Client: The target is a putative restriction endonuclease domain-containing protein from Gammaproteobacteria. What chemical problem does its surface pose?

Consultant: The site mixes exposed hydrophobic side chains with histidines, amides and acids, spread over helices, strands and loops. A binder has to cover the greasy parts while satisfying the polar groups it takes away from water. All the structures and binding outcomes here are computed predictions, not measurements.

Client: Here is the target sequence: MNVIPQKYFISVIEWHKMGEHHIFQPEMRLELIEGEIIKMSPIGFLHAECVTRLNHLFVPQVVGVAKVSVQNPIQLSDFSEPEPDLVLLRPSPQLYQKGHPTPADILLLIEVSDTTVKYDRHRKIPLYAREGIVESWLVNLEAKQVEVYLNPTTASYAKVTITTRHDTLIPSQLPLVKIPLAEIFS

And here is the starting binder, a 66-residue minibinder: DLYDDFERFLRNFARSGGRYSYRYWDYFYRFMRRYRNYRIEDFYRLRYRFDDLYNEAYLRYLRRRR

The predicted pose of the binder on its target:
């Protein structure tokens, strides 16, 4: 009978202590996912361009109704602190006062995937649903498609829509915002 | 200092229509490597403030173009 060693899962509190002691170089793109330190892929040109384009599409349309945050941490749980590519946040005087945004602060979460689409679809998207993120988009750069995830449950999202090239995306919590798919991939 | 460097980058970004987003991250990380005594809370406050400054500059750019 073999004993399999148990993994030690790092809490967000422990993760913050590592940051306080400068254990990692700041250019190392790391996030904490269910107690594991995950090295994010380097930012490629196409990924950066897409994130920039998304930011430019949202910002003028959400003045006064949401804040756009790009590649900043969210505290998803006591054991997860991802750095999603783009998040639309409820405006609030308490925003950032108690730390990083939480699921209750988030109107839309967007991940842009180039080489990691399977990991994002099968690990990150279900995690966002379990932690109560109301709506998530997975932007697949290779396929030039957006997967829209709605109706979070304790397992995953109950509703998934794969866009076509002529669709216009409208976030469920921001019905006046219109994002043509062609503008994301142009 | 850090804020002055980011404001110069942001002004150049606003004038060019926002094409320097990936250069921002490279510049920001290079700065943080030199500033080894930063507090992690200040690092995140700077990142949050940059979103505000970037987006305000982009909105100002759009208004000027009409």
């Amino acid at each position: 009978m073999n004993v399999i060693p148990q993994k030690y899962f790092i809490s967000v509190i422990e993760w913050h202590k590592m940051g306080e002691h400068h254990i990692f170089q700041p250019e190392m793109r790391l996030e904490l996912i269910e107690g594991e330190i995950i090295k994010m892929s380097p930012i490629g040109f196409l990924h950066a361009e897409c994130v920039t384009r998304l930011n430019h599409l949202f910002v003028p349309q959400v003045v006064g109704v949401a804040k756009v945050s790009v590649q900043n941490p969210i505290q998803l749980s006591d054991f997860s602190e991802p750095e999603p590519d783009l998040v639309l946040l409820r405006p609030s005087p308490q925003l950032y006062q108690k730390g990083h945004p939480t699921p209750a602060d988030i109107l839309l979460l967007i991940e842009v995937s180039d080489t990691t689409v399977k990991y994002d679809r099968h690990r990150k998207i279900p995690l966002y649903a379990r932690e109560g993120i109301v709506e998530s988009w997975l932007v697949n750069l290779e396929a030039k498609q957006v997967e829209v995830y709605l109706n979070p449950t304790t397992a995953s999202y109950a509703k998934v829509t794969i866009t076509t090239r002529h669709d216009t995306l409208i976030p469920s919590q921001l019905p006046l915002v219109k994002i043509p798919l062609a503008e994301i991939f142009s | 200092d850090l804020y002055d460097d980011f404001e110069r980058f942001l002004r150049n970004f606003a004038r060019s229509g926002g094409r320097y987003s990936y250069r921002y991250w490279d510049y920001f990380y290079r700065f943080m490597r030199r500033y080894r005594n930063y507090r992690i809370e200040d690092f995140y406050r700077l990142r949050y403030r940059f979103d505000d400054l970037y987006n305000e500059a982009y909105l100002r750019y759009l208004r000027r173009r009409r």

Each step is compared with the current lead, initially this design. What does Y22→F/R47→V do?

Consultant: It is predicted to bind far worse. The binder's loop residue Y22 lay against target F45 and A48. Its R47, in helix 3, formed a salt bridge with target E83 and hydrogen bonds to N72 and the Q71 backbone. The variant has no reliable placement. Valine cannot make those polar bonds, but the paired substitutions leave the cause uncertain.

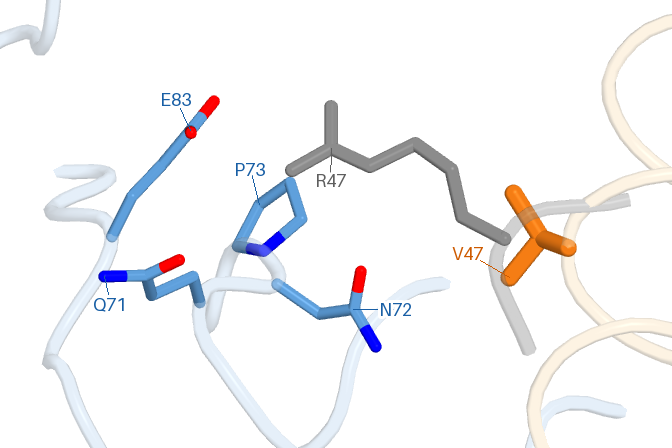
R47→V overlaid on the earlier pose near target Q71, N72 and E83, with the old side chain gray, the new one orange and target residues blue. Throughout, dashed lines are the polar contacts of just the one model drawn; the description keeps to bonds found in a majority of the models.

Client: What about Y48→M, in helix 3?

Consultant: The modelled interaction gets much weaker, with no dependable binding arrangement. Binder Y48 rested against target N72 and Y96 and hydrogen-bonded to H100. Methionine has neither the flat ring nor the hydroxyl, so hydrophobic character alone seems insufficient here.

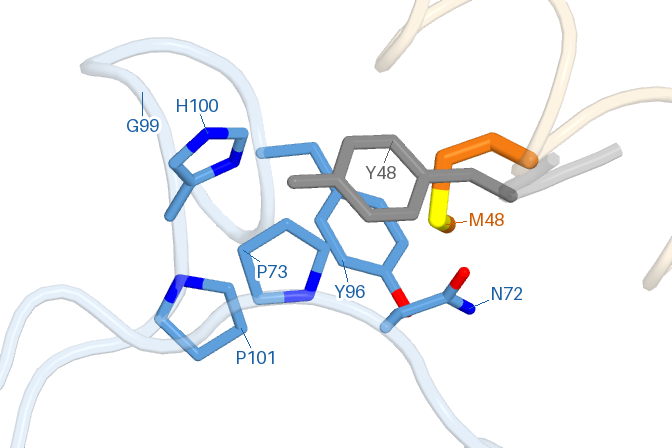
Y48→M overlaid on the earlier pose near target N72, Y96 and H100.

Client: And D51→L/L59→P, in the same helix?

Consultant: That pair is predicted to impair binding severely. Binder D51 hydrogen-bonded to target S69 and N72, while L59 covered target V59, P60 and V63. No trustworthy pose remains. Leucine cannot make the aspartate's bonds, and proline tends to break helices, so either could contribute.

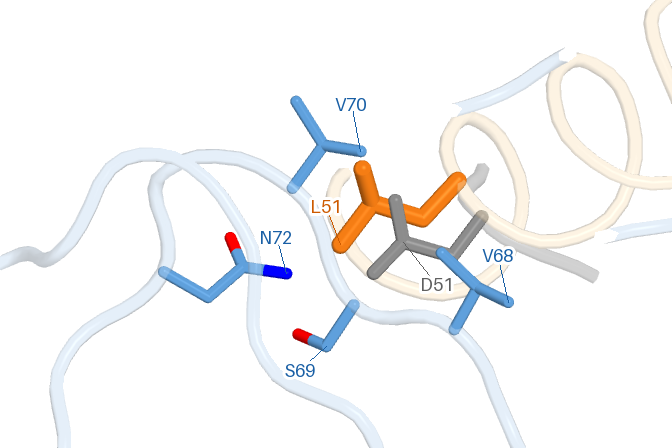
D51→L overlaid on the earlier pose near target S69, V70 and N72.

Client: How does Y58→I fare?

Consultant: It is less likely to bind, by the model. Isoleucine still touches target H56, as the helix 3 tyrosine did, but the binder shifts. Its R47 loses the salt bridge to E83, Y54 loses its hydrogen bond to H56, and binder N55 loses its bond to target N55. The ring may help seat the whole helix.

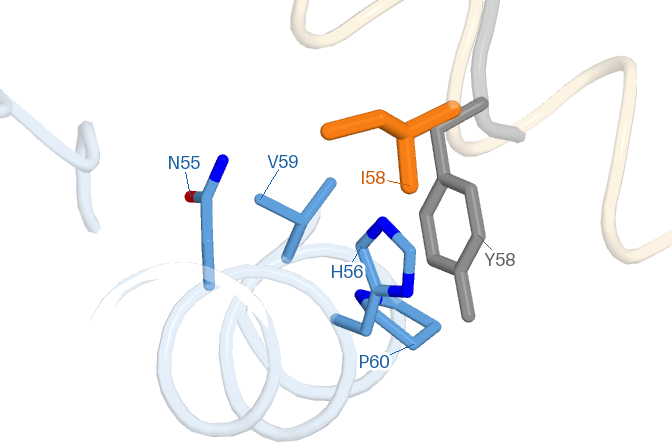
Y58→I beside target N55, H56, V59 and P60.

Client: What happens with Y22→R/R47→Q?

Consultant: Predicted binding weakens sharply, and the binder cannot be placed with confidence. Arginine brings charge to where binder Y22 met the nonpolar F45 and A48. Glutamine can hydrogen-bond, but lacks the charge that paired R47 with target E83. These effects cannot be separated.

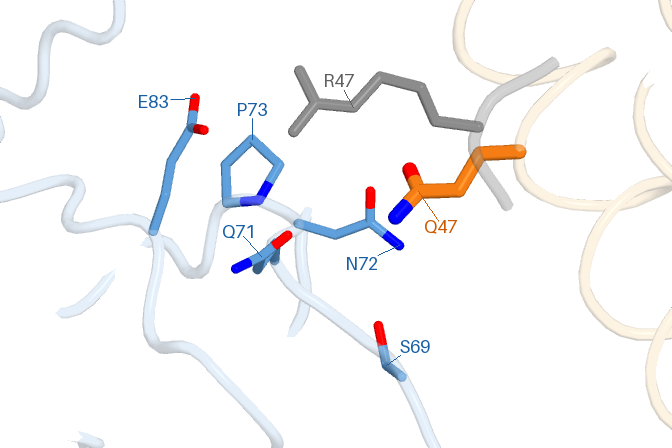
R47→Q overlaid on the earlier pose near target Q71, N72 and E83.

Client: And M32→V, in helix 2?

Consultant: Predicted binding is essentially unchanged. Valine touches target P26 just as methionine did, although binder W25 loses contact with V70. A smaller hydrophobic group seems adequate there, but brings no gain, so the current lead keeps M32.

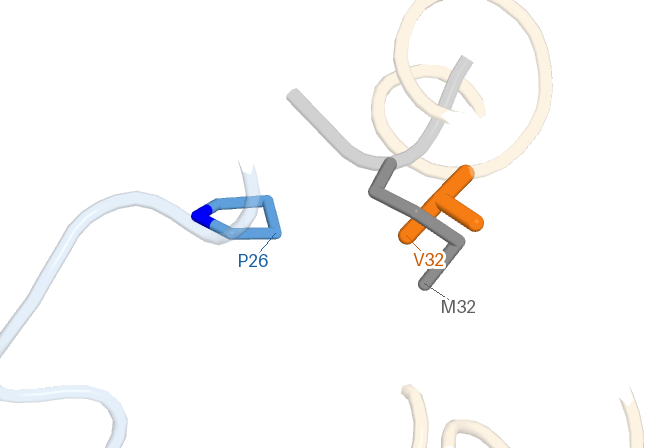
M32→V beside target P26.

Client: What does Y54→E do?

Consultant: It is predicted to weaken binding greatly, leaving no credible pose. Binder Y54, in helix 3, both leaned on target H56 and hydrogen-bonded to it. Glutamate could accept a hydrogen bond, but it replaces a broad ring with a charge that is costly to bury, which may explain the loss.

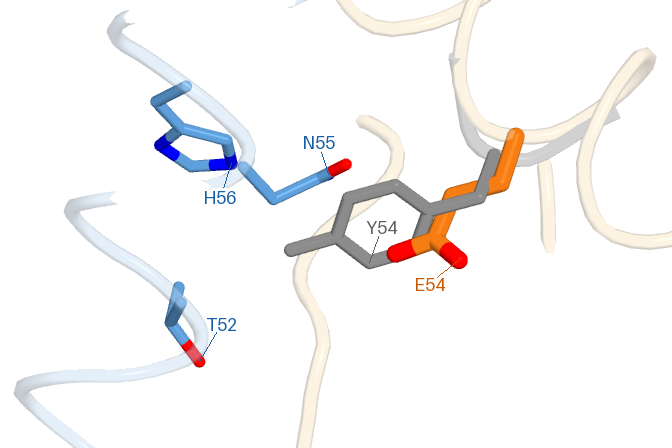
Y54→E near target T52, N55 and H56.

Client: How about R47→S alone?

Consultant: The model makes this variant far less likely to bind and finds no settled position for it. Serine is uncharged and probably too short to reach target Q71, N72 and E83 as arginine did. This isolates binder position 47 as sensitive.

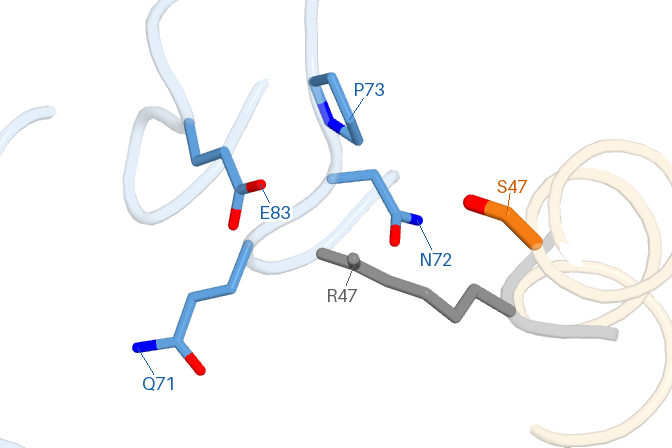
R47→S overlaid on the earlier pose near target Q71, N72 and E83.

Client: And R47→K?

Consultant: It is predicted to bind better, and becomes the current lead. Lysine keeps the hydrogen bond to target N72 and bonds to the backbone of V70 instead of Q71. The E83 salt bridge disappears, so a long, positive hydrogen-bond donor seems to matter more than that particular pairing. Elsewhere, binder R23 and W25 gain contact with target A48, and W25 with V51, while Y29 leaves E27 and D51 stops resting against S69.

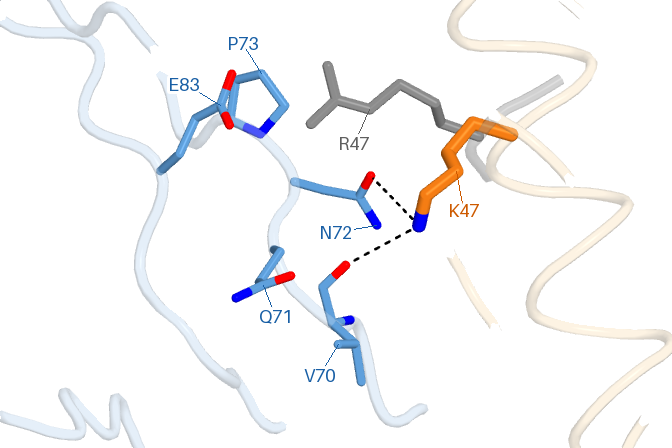
R47→K among target V70, Q71, N72 and E83.

Client: With K47 in place, what does R23→Q/E41→H do?

Consultant: The modelled interaction gets weaker. The binder's loop residue R23 touched target A48, and E41, in helix 3, only grazed E20. Neither replacement holds a lasting contact. Losing the arginine's reach may matter, but the pair does not establish that.

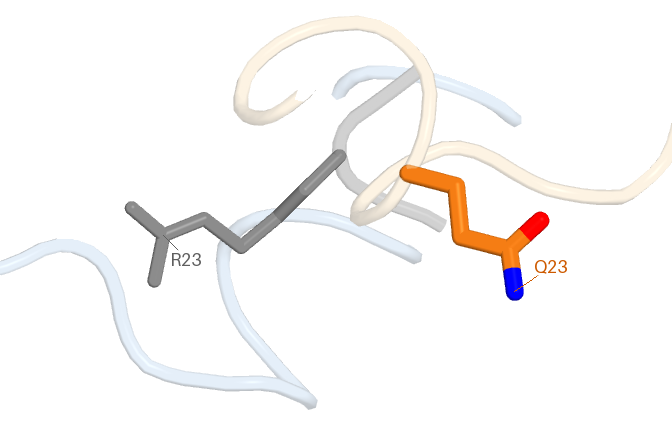
R23→Q with the old binder overlaid on the new pose and no target residue near enough to draw.

Client: What about L2→A, in helix 1?

Consultant: It is predicted to bind worse, though neither side chain has a persistent target contact. Binder R23 and W25 lose their contacts with the A48 and V51 patch, while Y29 regains E27. Local contacts do not explain this; leucine may support the binder's own fold.

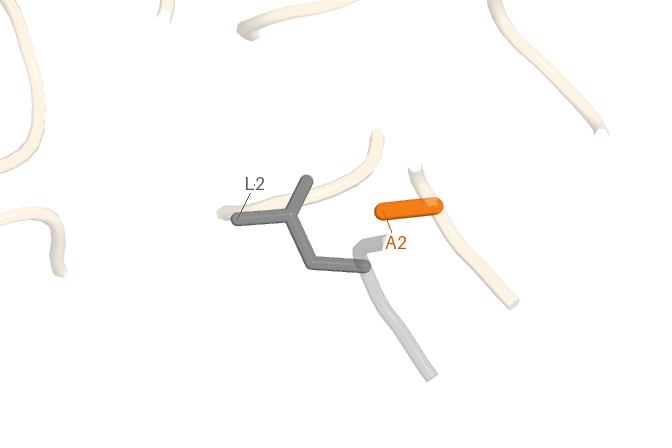
L2→A with the old binder overlaid on the new pose and no target residue within drawing range.

Client: And R39→Y, in the loop before helix 3?

Consultant: This substitution is predicted to impair binding. Tyrosine settles against target E20, which arginine only brushed, but binder R23 and W25 both lose A48. A positive charge may suit this acidic neighbor better, and an added contact need not help the whole interface.

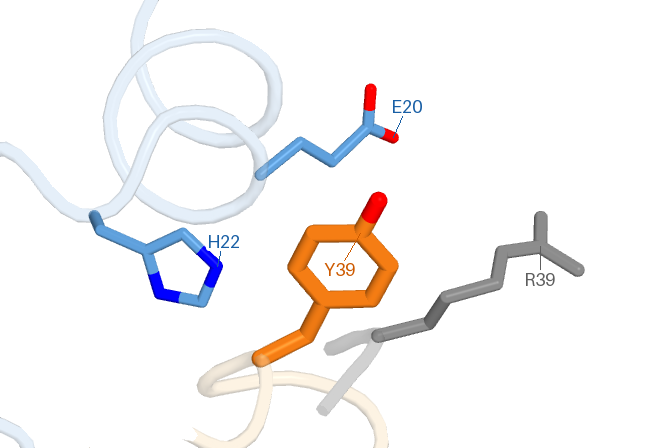
R39→Y beside target E20 and H22.

Client: What comes of R23→K/Y29→E?

Consultant: The pair is less likely to bind, by the model. Lysine does not keep binder R23's contact with target A48. In helix 2, Y29 was just skimming Q71, and glutamate finds no steady partner. An acid near target E27 could be unfavorable, though neither substitution is isolated.

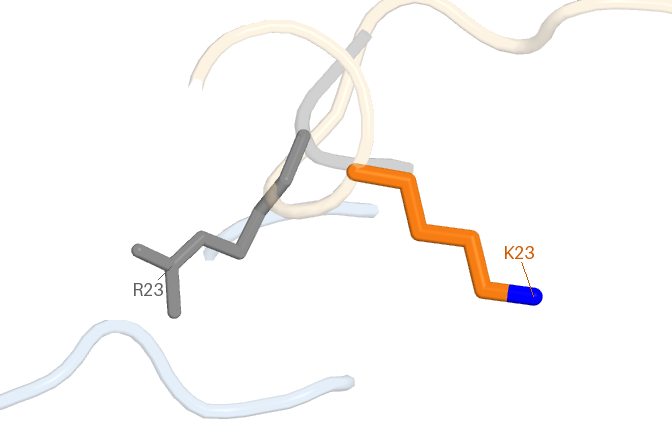
R23→K with the old binder overlaid on the new pose and no target residue close enough to show.

Client: How does I40→Y/D51→F fare?

Consultant: It is predicted to strengthen binding, and both substitutions join K47 in the current lead. Binder I40, in helix 3, touched target G19 and E20. Tyrosine keeps those contacts, adds H16, hydrogen-bonds to H16 and H100, and makes a backbone hydrogen bond to E20. F51 gives up the aspartate's bond to N72 but covers target N55, S69 and V70. Binder Y22 also gains T52 and Y29 gains P26 and E27, while R23 and W25 leave the A48 and V51 patch. Both rings plausibly fill spare room, but their shares of the gain are unknown.

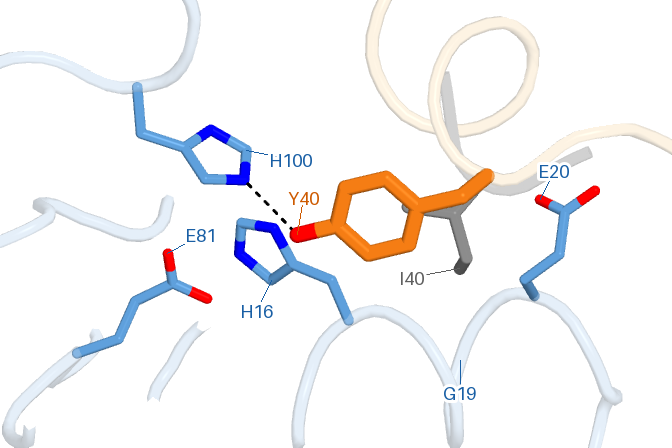
I40→Y among target H16, G19, E20 and H100.

Client: From there, what about Y40→Q/L59→Q?

Consultant: The modelled interaction gets far weaker. Binder Q40 retains the contacts with target G19 and E20 but loses both histidines. Q59 scarcely reaches P60, where leucine covered target V59, P60 and V63, a patch ill suited to an amide. Binder R39 also loses a salt bridge with E20, and F51 loses S69. E41 moves away from the like-charged E20, evidently without compensating.

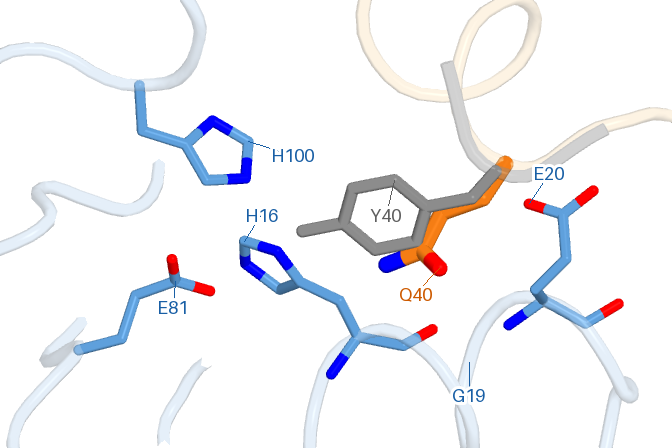
Y40→Q near target H16, G19, E20 and H100.

Client: And Y22→R/Y48→F?

Consultant: That variant is predicted to bind much worse. Binder Y22 spanned target F45, A48, E49 and T52; arginine keeps only F45. Lacking a hydroxyl, F48 loses the bond to H100, and it lies against K67, S69, L95 and Y96, away from N72. Binder Y40 exchanges its histidine hydrogen bonds for one to E81, and F51 loses S69. The Y48 hydroxyl may help align this region, but position 22 changes too.

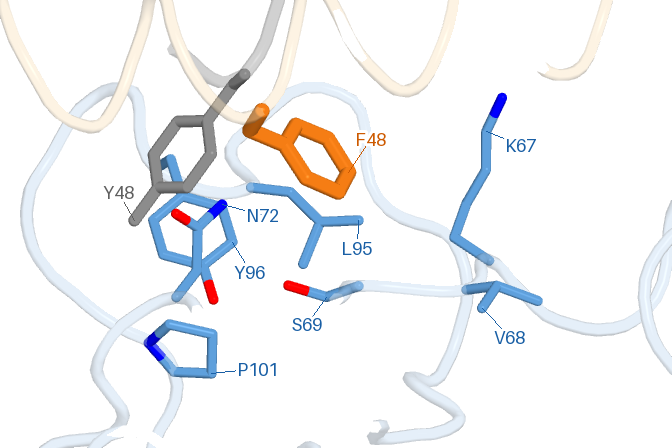
Y48→F near target K67, S69, N72, L95 and Y96.

Client: What about Y22→R/F51→I?

Consultant: It is predicted to weaken binding. Binder R22 touches target F45 and E49 but misses A48 and T52. I51 keeps V70 while losing target N55 and S69. Both replacements cover less than the rings did, which probably accounts for the decline jointly.

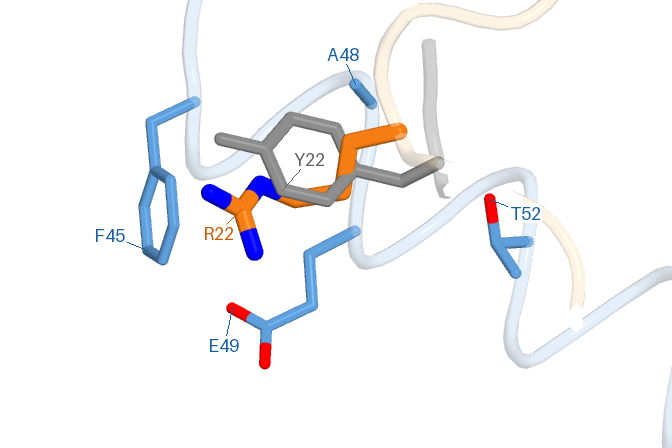
Y22→R near target F45, A48, E49 and T52.

Client: Which design comes out best overall?

Consultant: The one carrying I40→Y/R47→K/D51→F. It is predicted to bind far better than the start, with a confidently modelled interface. Its sequence is: DLYDDFERFLRNFARSGGRYSYRYWDYFYRFMRRYRNYRYEDFYRLKYRFFDLYNEAYLRYLRRRR

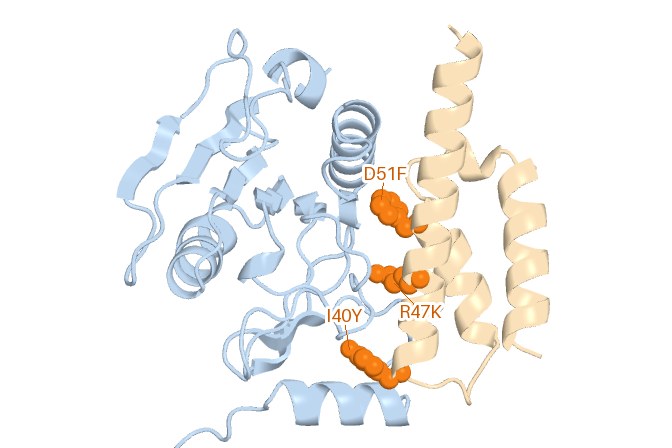
The final complex, with the target pale blue, the binder pale orange and side chains that differ from the start as orange spheres.

Client: So what does this target want from a binder?

Consultant: The predictions favor a helix 3 face rich in aromatic rings. Binder Y48 bonds to target H100, while Y54 and Y58 flank H56. Position 47 favors a long, positive donor, lysine over arginine, reaching N72 and the nearby backbone. With evidence only from paired substitutions, they also favor Y40 between H16 and H100, F51 over S69 and V70, L59 on the hydrophobic patch around P60, and Y22 against F45 through T52. Binder R39, R33 and D52 supply complementary charges to target E20, E27 and K67, though only R39 was varied.

The predictions argue against a short side chain at 47, giving up the rings at 48, 54 or 58, and, less certainly, proline or glutamine at 59. Position 32 tolerates valine, but even L2, away from the interface, should not be assumed free to change.